# Designing an antibody Fv against an Alcanivoracaceae Rieske domain-containing protein

Target sequence: MTRGAFLFQRLLRLDQLHDGLKARFRLGRHELLLVCVGTEVFILDARCPHAGADLGRGSLSGYQLRCPGHGQTFDVRAGGRAGQPARYPVVYDGQWLGVEL

Starting Fv, numbered sequentially along each chain: VH: QVQLVQSGAEVKKPGSSVKVSCKASGGSPFFIYINWVRQAPGQGLEWMGGILISVGIANYAQKFQGRVTITADKSTSTAYMELSSLRSEDTAVYYCARPGPRPSPSHSGMHVWGQGTTVTVSS VL: QSVLTQPPSASGTPGQRVTISCSGSSSNIGLFGVNWYQQLPGTAPKLLIYDNNIRPSGVPDRFSGSKSGTSASLAISGLQSEDEADYYCAAPDDSLDAYVFGGGIKLTVL

Predicted complex (target, then binder):
Amino acid sequence: MTRGAFLFQRLLRLDQLHDGLKARFRLGRHELLLVCVGTEVFILDARCPHAGADLGRGSLSGYQLRCPGHGQTFDVRAGGRAGQPARYPVVYDGQWLGVEL
Amino acid sequence: QVQLVQSGAEVKKPGSSVKVSCKASGGSPFFIYINWVRQAPGQGLEWMGGILISVGIANYAQKFQGRVTITADKSTSTAYMELSSLRSEDTAVYYCARPGPRPSPSHSGMHVWGQGTTVTVSS
Amino acid sequence: QSVLTQPPSASGTPGQRVTISCSGSSSNIGLFGVNWYQQLPGTAPKLLIYDNNIRPSGVPDRFSGSKSGTSASLAISGLQSEDEADYYCAAPDDSLDAYVFGGGIKLTVL
Repeated sequence: MTRGAFLFQRLLRLDQLHDGLKARFRLGRHELLLVCVGTEVFILDARCPHAGADLGRGSLSGYQLRCPGHGQTFDVRAGGRAGQPARYPVVYDGQWLGVEL
Repeated sequence: QVQLVQSGAEVKKPGSSVKVSCKASGGSPFFIYINWVRQAPGQGLEWMGGILISVGIANYAQKFQGRVTITADKSTSTAYMELSSLRSEDTAVYYCARPGPRPSPSHSGMHVWGQGTTVTVSS
Repeated sequence: QSVLTQPPSASGTPGQRVTISCSGSSSNIGLFGVNWYQQLPGTAPKLLIYDNNIRPSGVPDRFSGSKSGTSASLAISGLQSEDEADYYCAAPDDSLDAYVFGGGIKLTVL
């Protein structure tokens, strides 16, 4: 693994964040979903781990993200665990929020 | 409705510091980004920096780096801007301003403004 | 000098359509949405247009915004005497990692 395999990728400016934000991003082959609940930001794989439905089209209620394909809900706090959407650490740089990929 | 209320006017001597407060109320307490913008008499608007209150991350315009400290108190939804080593050219009205509260990735303008705080620097 | 360039003044007569310009660069207007602010004397600025062409609630539809490349315009149709004010364009700037304003343009209604 080299240093160049993890590069900061900007998603949003800090002044664009709000509670209930659900925004989808495509960075090369990565499809990401940014979700804000209260003061917390979660960055997840946008594809449901079961059938690959677009979680960006699902509903968000509190921490519960509902898959539009099968109606299953995911607690975004559990992201990255088995059976859950992959989760990416949030990185802050200047006026930007993003990920290292 | 969302409001920003600033601390009162200040008269300062050169070389001193001033700290202006900006309290946000009337909206969601989450993800409040406060910008600081100043305007000297007869001059245009100048962005100084801003802060995301919930995380405490501040950003600064290059011109003010080293003289401005922007902080926040999350529990009171209050931002503070402190300008040090004051000079007469720092005489200005200091505004805080923020984006509107409605959810949108395009929600980037400064929709809500404080009333302004006049800071006069004189010997 | 301001990062965004605006002419210092403009004028029009009641009922006229006026266009107020703003010139920037690939690091600001070329990348980000443009915001417009109106400032009446002795008052705080008021957001007039955001994200190039969106009006906040309460802004009359005679105000409209547009963007082409690195330039932006604010158009005011049906000009009224209360439109006499200073107008600022603004945007984020990627190279400065900052929010930038134009120098302001004083609109006089004759």

All structures and binding changes here are computed predictions, and none has been checked by measurement.

## VH F30R/P103A

With VH F30R/P103A, the modelled complex seems more loosely bound than the starting one. VH R30 forms a salt bridge with target D19 but gives up the ring's contact with T39, while VH A103 trades packing on target H18 for a backbone hydrogen bond. The new polar contacts may not repay the lost packing.

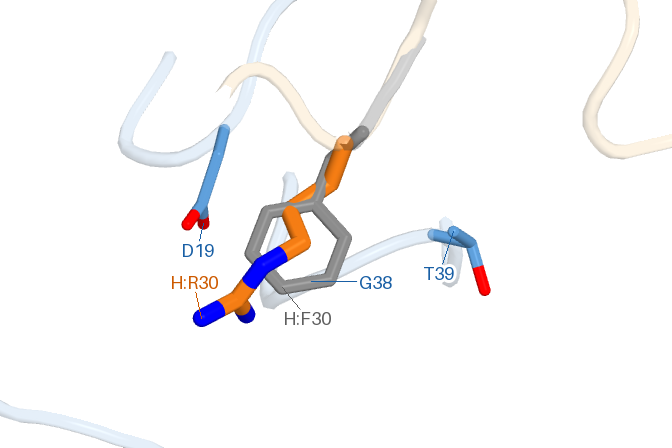
VH F30R, old side chain gray and new orange, beside target D19, G38 and T39 in blue. In every panel, a dashed line is a polar contact in that particular model; some don't hold up in repeat predictions, and the text doesn't count them.

## VH F30Y

Our model suggests that VH F30Y has little effect on recognition of the target. Tyrosine covers target D19, G38 and T39 as phenylalanine does, so either ring seems to serve. The starting design remains the current lead.

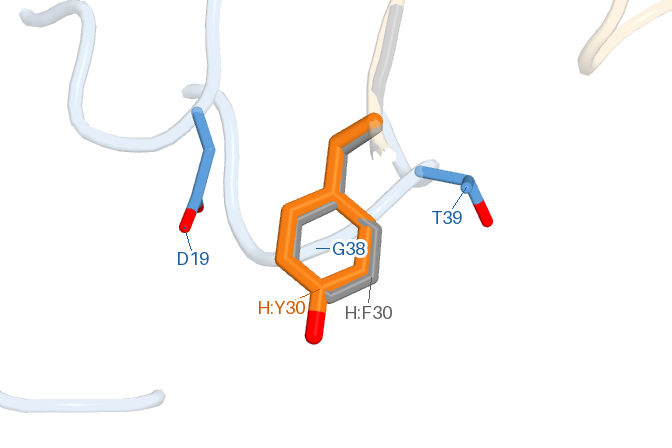
VH F30Y beside target D19, G38 and T39.

## VH S108D

VH S108D yields a binder predicted to grip about as firmly as the current lead. The CDR-H3 serine only grazes target R13 and D15. Aspartate forms a salt bridge with the first but sits near the negative charge of the second, so attraction and repulsion may cancel. Serine stays.

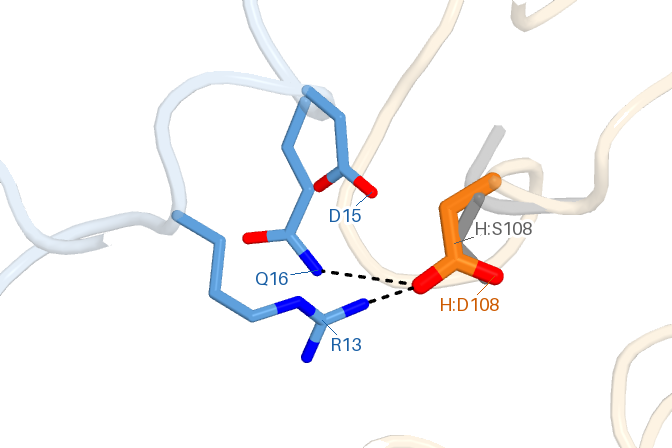
VH S108D with target R13, D15 and Q16.

## VH F31H/Y33M and VL P92W

VH F31H/Y33M with VL P92W is predicted to render the binder far less potent than the current lead. Originally, VH F31 nestles among target L17, H18, D19, C36, G38, T39 and V41, VH Y33 lies on target L14 and D15, and VL P92 meets target R13. The mutant cannot be placed reliably, so its contacts are unknown.

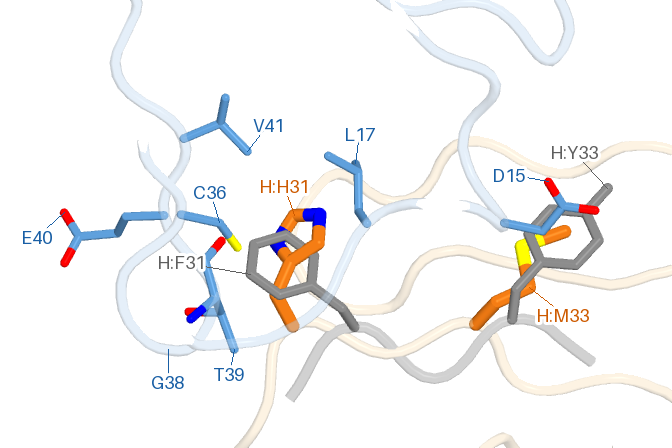
VH F31H/Y33M with target D15, L17, C36 and V41.

## VH F31R/V55L

With VH F31R/V55L, predicted binding goes down sharply, and again no dependable arrangement emerges. Leucine enlarges a side chain that rests on target Y92, while arginine puts a charge where the ring meets nonpolar target L17, C36 and V41. The charge seems the likelier cause, though it is not tested alone.

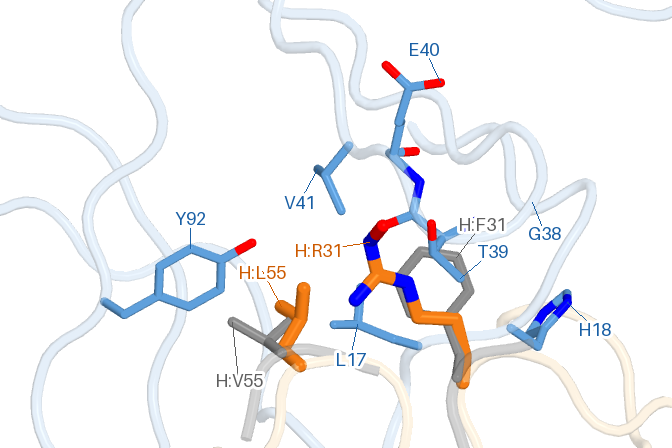
VH F31R/V55L with target L17, T39, V41 and Y92.

## VH V55K

What is modelled here is VH V55K, and it appears to enhance binding. This CDR-H2 position exchanges packing on target Y92 for a hydrogen bond to the backbone of target T39. Lysine's length probably lets its amine reach an acceptor that valine cannot use. This design becomes the current lead.

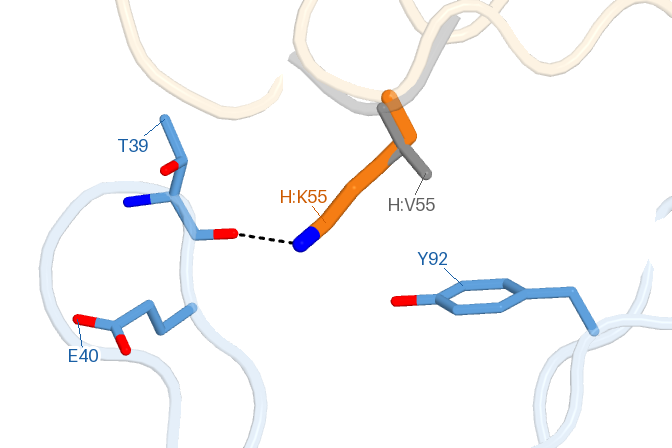
VH V55K with target T39, E40 and Y92.

## VH P101D/S106G and VL L31A

With VH P101D/S106G and VL L31A, the modelled complex seems more tightly bound. Before and after, VH 101 only brushes target H18, VH 106 only brushes target Q16, and VL 31 makes no lasting contact. These contacts do not explain the gain, though removing a proline and adding a glycine might let CDR-H3 settle differently. All three mutations are carried forward.

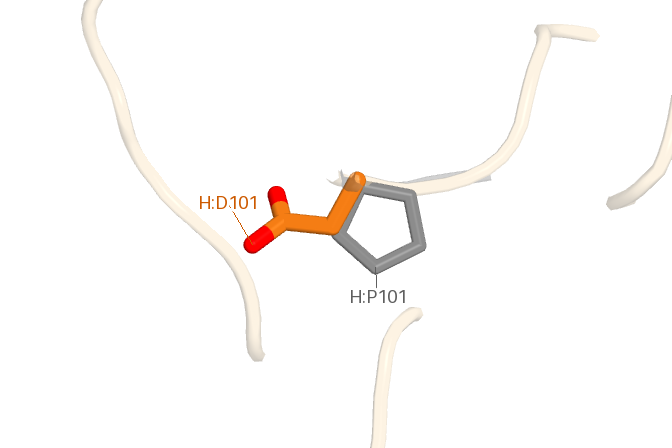
VH P101D, with no target residue near enough to draw.

## VH K55V

Our model suggests that the reversion VH K55V hinders recognition of the target. Valine returns to target Y92, but the bond to the T39 backbone disappears, as does one between VH R102 and target H18. Lysine is thus favored in two backgrounds and stays.

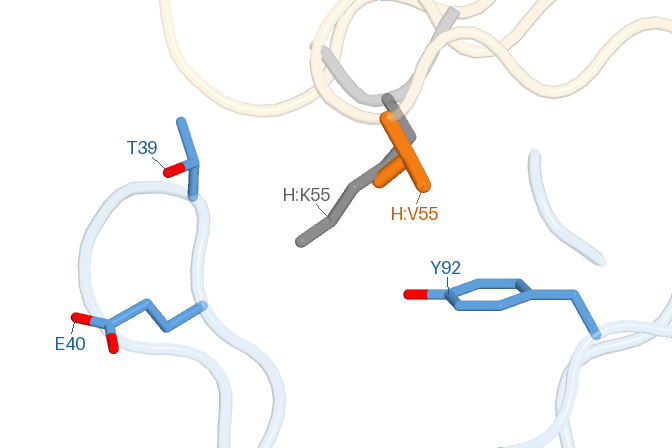
VH K55V with target T39, E40 and Y92.

## VH K55V/N59Y/P105L

VH K55V/N59Y/P105L yields a binder predicted to grip less firmly than the current lead. VH V55 and Y59 forfeit hydrogen bonds to the target backbone at T39 and G94, respectively. VH 105 shifts from target L12 and L21 to L21 and A23. The reversion is unfavorable by itself, so the effect of the other two remains open.

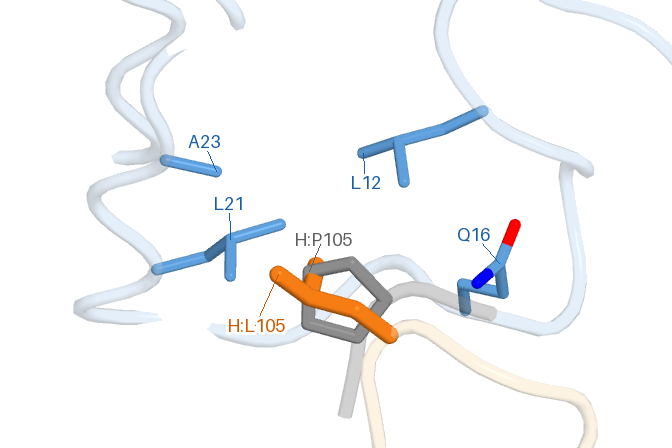
VH P105L with target L12, Q16, L21 and A23.

## VH R102T/P103Y

VH R102T/P103Y is expected to render the binder less potent. In the current lead, VH R102 hydrogen-bonds to target H18 and the D19 backbone, and VH P103 fits against target Q16 and H18. Threonine, probably too short, scarcely reaches target H18, and tyrosine finds no stable partner. VH P105 also loses its packing, suggesting a wider disturbance of the loop.

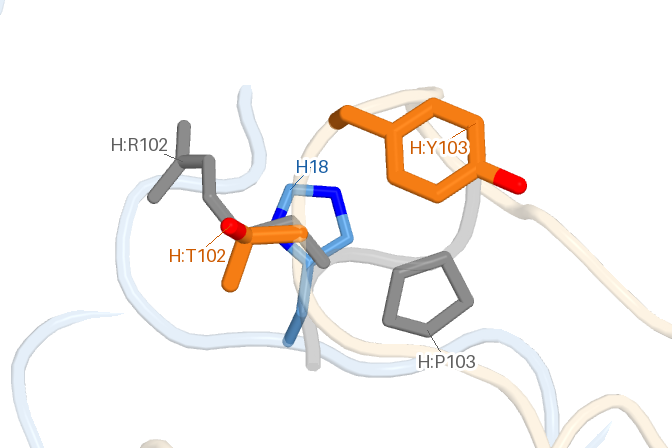
VH R102T/P103Y near target H18, with the old binder laid onto the new pose.

## VH G106M

With VH G106M, computed binding goes down. Both residues merely skim target Q16, but VH R102 loses its hydrogen bond to target H18, and VH P105 leaves target L21 while gaining a backbone bond to Q16. Glycine may help indirectly, allowing a loop shape that a bulky residue disfavors.

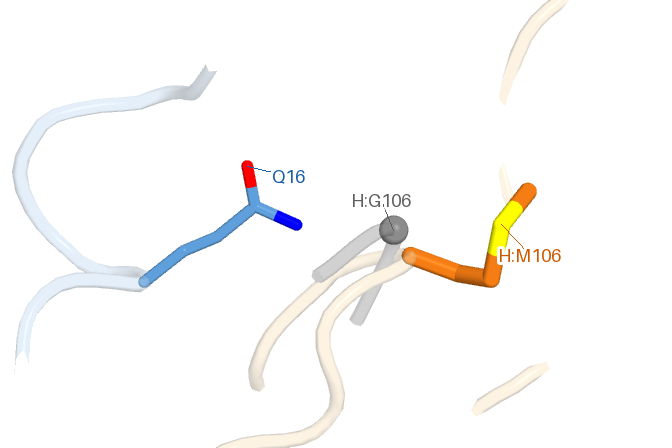
VH G106M near target Q16.

## VH I32L/S108P

The design modelled here, VH I32L/S108P, appears to impair binding. VH 32 makes no persistent target contact in either form. Proline at VH 108 rests on target D15 and Q16 but cannot supply serine's hydrogen bond to R13. VH R102 also loses its bonds to target H18 and D19, perhaps because proline constrains the loop.

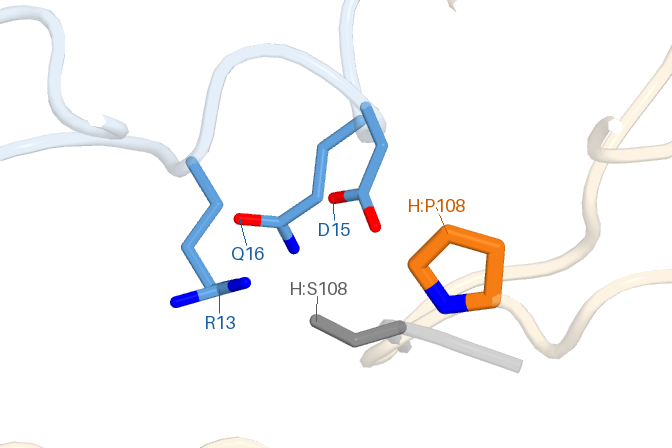
VH S108P with target R13, D15 and Q16.

## VH F31D/L52Y/P103G

With VH F31D/L52Y/P103G, the modelled complex seems far more loosely bound. VH D31 all but abandons the patch that phenylalanine covers, and VH G103 lets go of target Q16 and H18. VH Y52 keeps target L14 and adds L17 and Y92, but the binder shifts and VH K55 loses its hydrogen bond. A small, charged side chain is probably a poor substitute for the VH F31 ring.

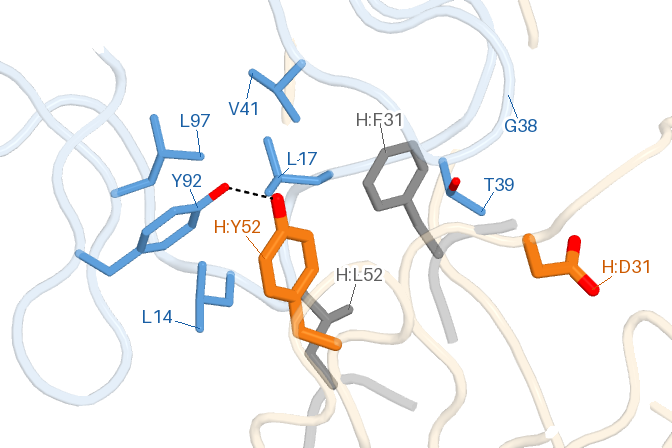
VH F31D/L52Y with target L14, L17, T39 and Y92.

## VL P92F/Y99F

Our model suggests that VL P92F/Y99F enhances recognition of the target. In CDR-L3, F92 keeps proline's contact with target R13 and extends to Q95 and W96. VL 99 moves from a glancing contact with target Q95 to packing against R13, and target Q95 gains hydrogen bonds with VH Y33 and VL D97. Aromatic rings plausibly suit the flat faces of arginine and tryptophan. Both mutations join the current lead, their separate contributions unknown.

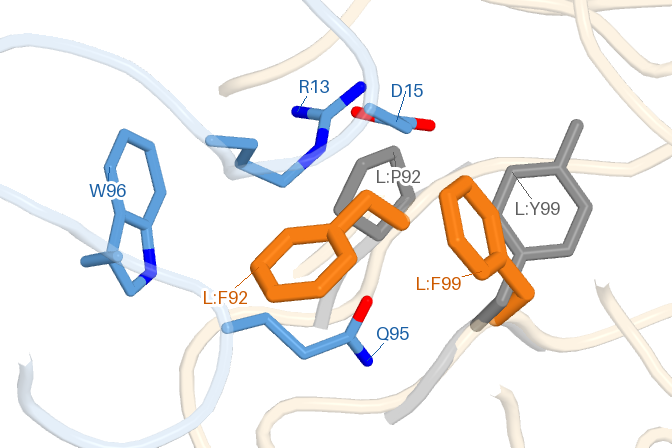
VL P92F/Y99F with target R13, D15, Q95 and W96.

## VH Y33F

VH Y33F yields a binder predicted to grip about as firmly as the current lead. The ring still lies on target L14 and D15, while the hydrogen bond to Q95 goes. The hydroxyl seems dispensable, although new contacts elsewhere may compensate. Tyrosine is retained.

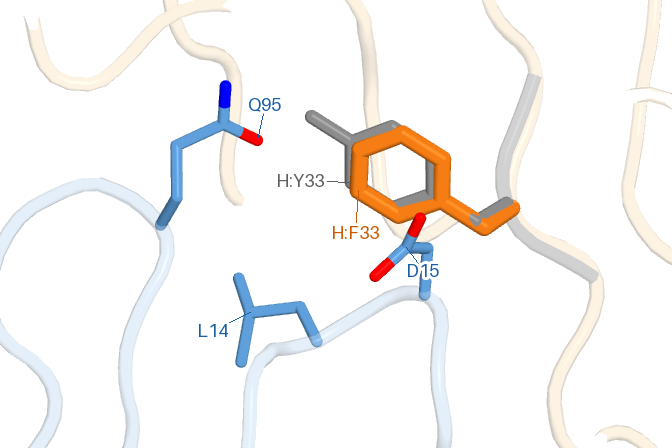
VH Y33F with target L14, D15 and Q95.

## VH F31S/P105L/S108T

VH F31S/P105L/S108T is predicted to render the binder less potent than the current lead. VH S31 holds none of phenylalanine's contacts, and VH L105 keeps target L12 but loses L21. VH T108 preserves the hydrogen bond to target R13. Losing the ring is the likeliest cause, though the three effects cannot be separated.

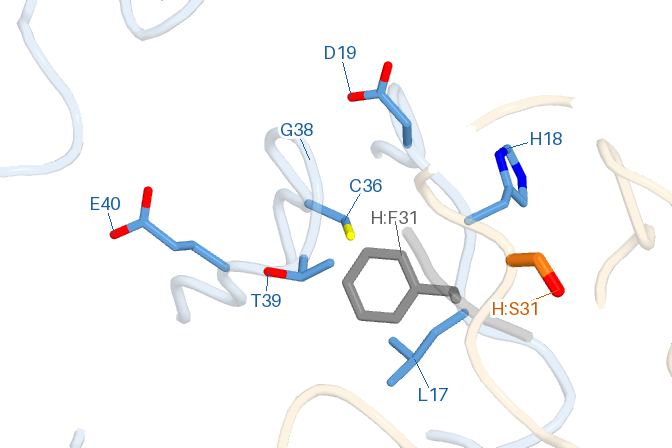
VH F31S with target L17, H18, D19, C36, G38 and T39.

## VH Y33K

With VH Y33K, predicted binding goes down steeply. Lysine still touches target L14 and D15 and bonds to Q95, so its own contacts do not explain the drop. Elsewhere, VH P103 loses its backbone bond to target H18, and VL F99 leaves target R13. Since phenylalanine is tolerated, this position may need a ring, or may accommodate a positive charge poorly.

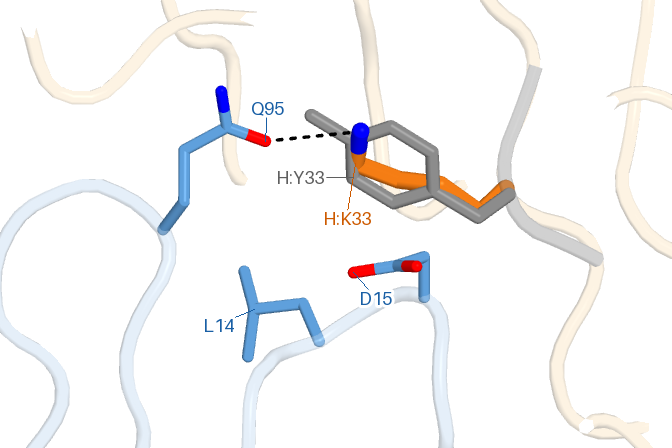
VH Y33K with target L14, D15 and Q95.

## Final design: VH V55K/P101D/S106G and VL L31A/P92F/Y99F

The best design overall is predicted to bind far better than the start, and its interface is modelled with confidence.

Final sequences: VH: QVQLVQSGAEVKKPGSSVKVSCKASGGSPFFIYINWVRQAPGQGLEWMGGILISKGIANYAQKFQGRVTITADKSTSTAYMELSSLRSEDTAVYYCARPGDRPSPGHSGMHVWGQGTTVTVSS VL: QSVLTQPPSASGTPGQRVTISCSGSSSNIGAFGVNWYQQLPGTAPKLLIYDNNIRPSGVPDRFSGSKSGTSASLAISGLQSEDEADYYCAAFDDSLDAFVFGGGIKLTVL

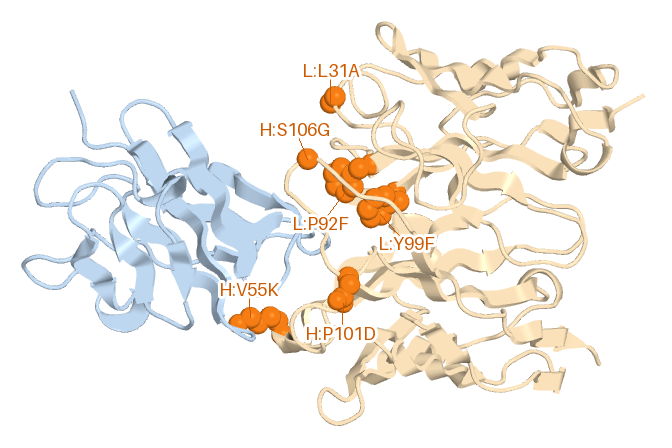
The final complex, target pale blue and binder pale orange, with side chains that differ from the start as orange spheres.

## What this target wants from a binder

The predictions favor an aromatic CDR-H1: phenylalanine at VH 31 against target L17, C36 and V41, and phenylalanine or tyrosine at VH 30 and 33. They also favor the phenylalanine pair at VL 92 and 99, around target R13, Q95 and W96.

Around these rings, the preferred side chains hydrogen-bond to the target backbone: VH K55 to T39 and, on less direct evidence, VH N59 to G94 and VH R102 to D19. CDR-H3 fares best with glycine at VH 106, alongside the packing of VH P103 and P105 and a small polar residue at VH 108 facing target R13.

The predictions argue against lysine at VH 33, methionine at VH 106 and a return to valine at VH 55. Every design with a polar or charged residue at VH 31 also fares worse, though always in combination with other mutations. A new salt bridge is no assurance of a gain, as neither design that adds one improves predicted binding.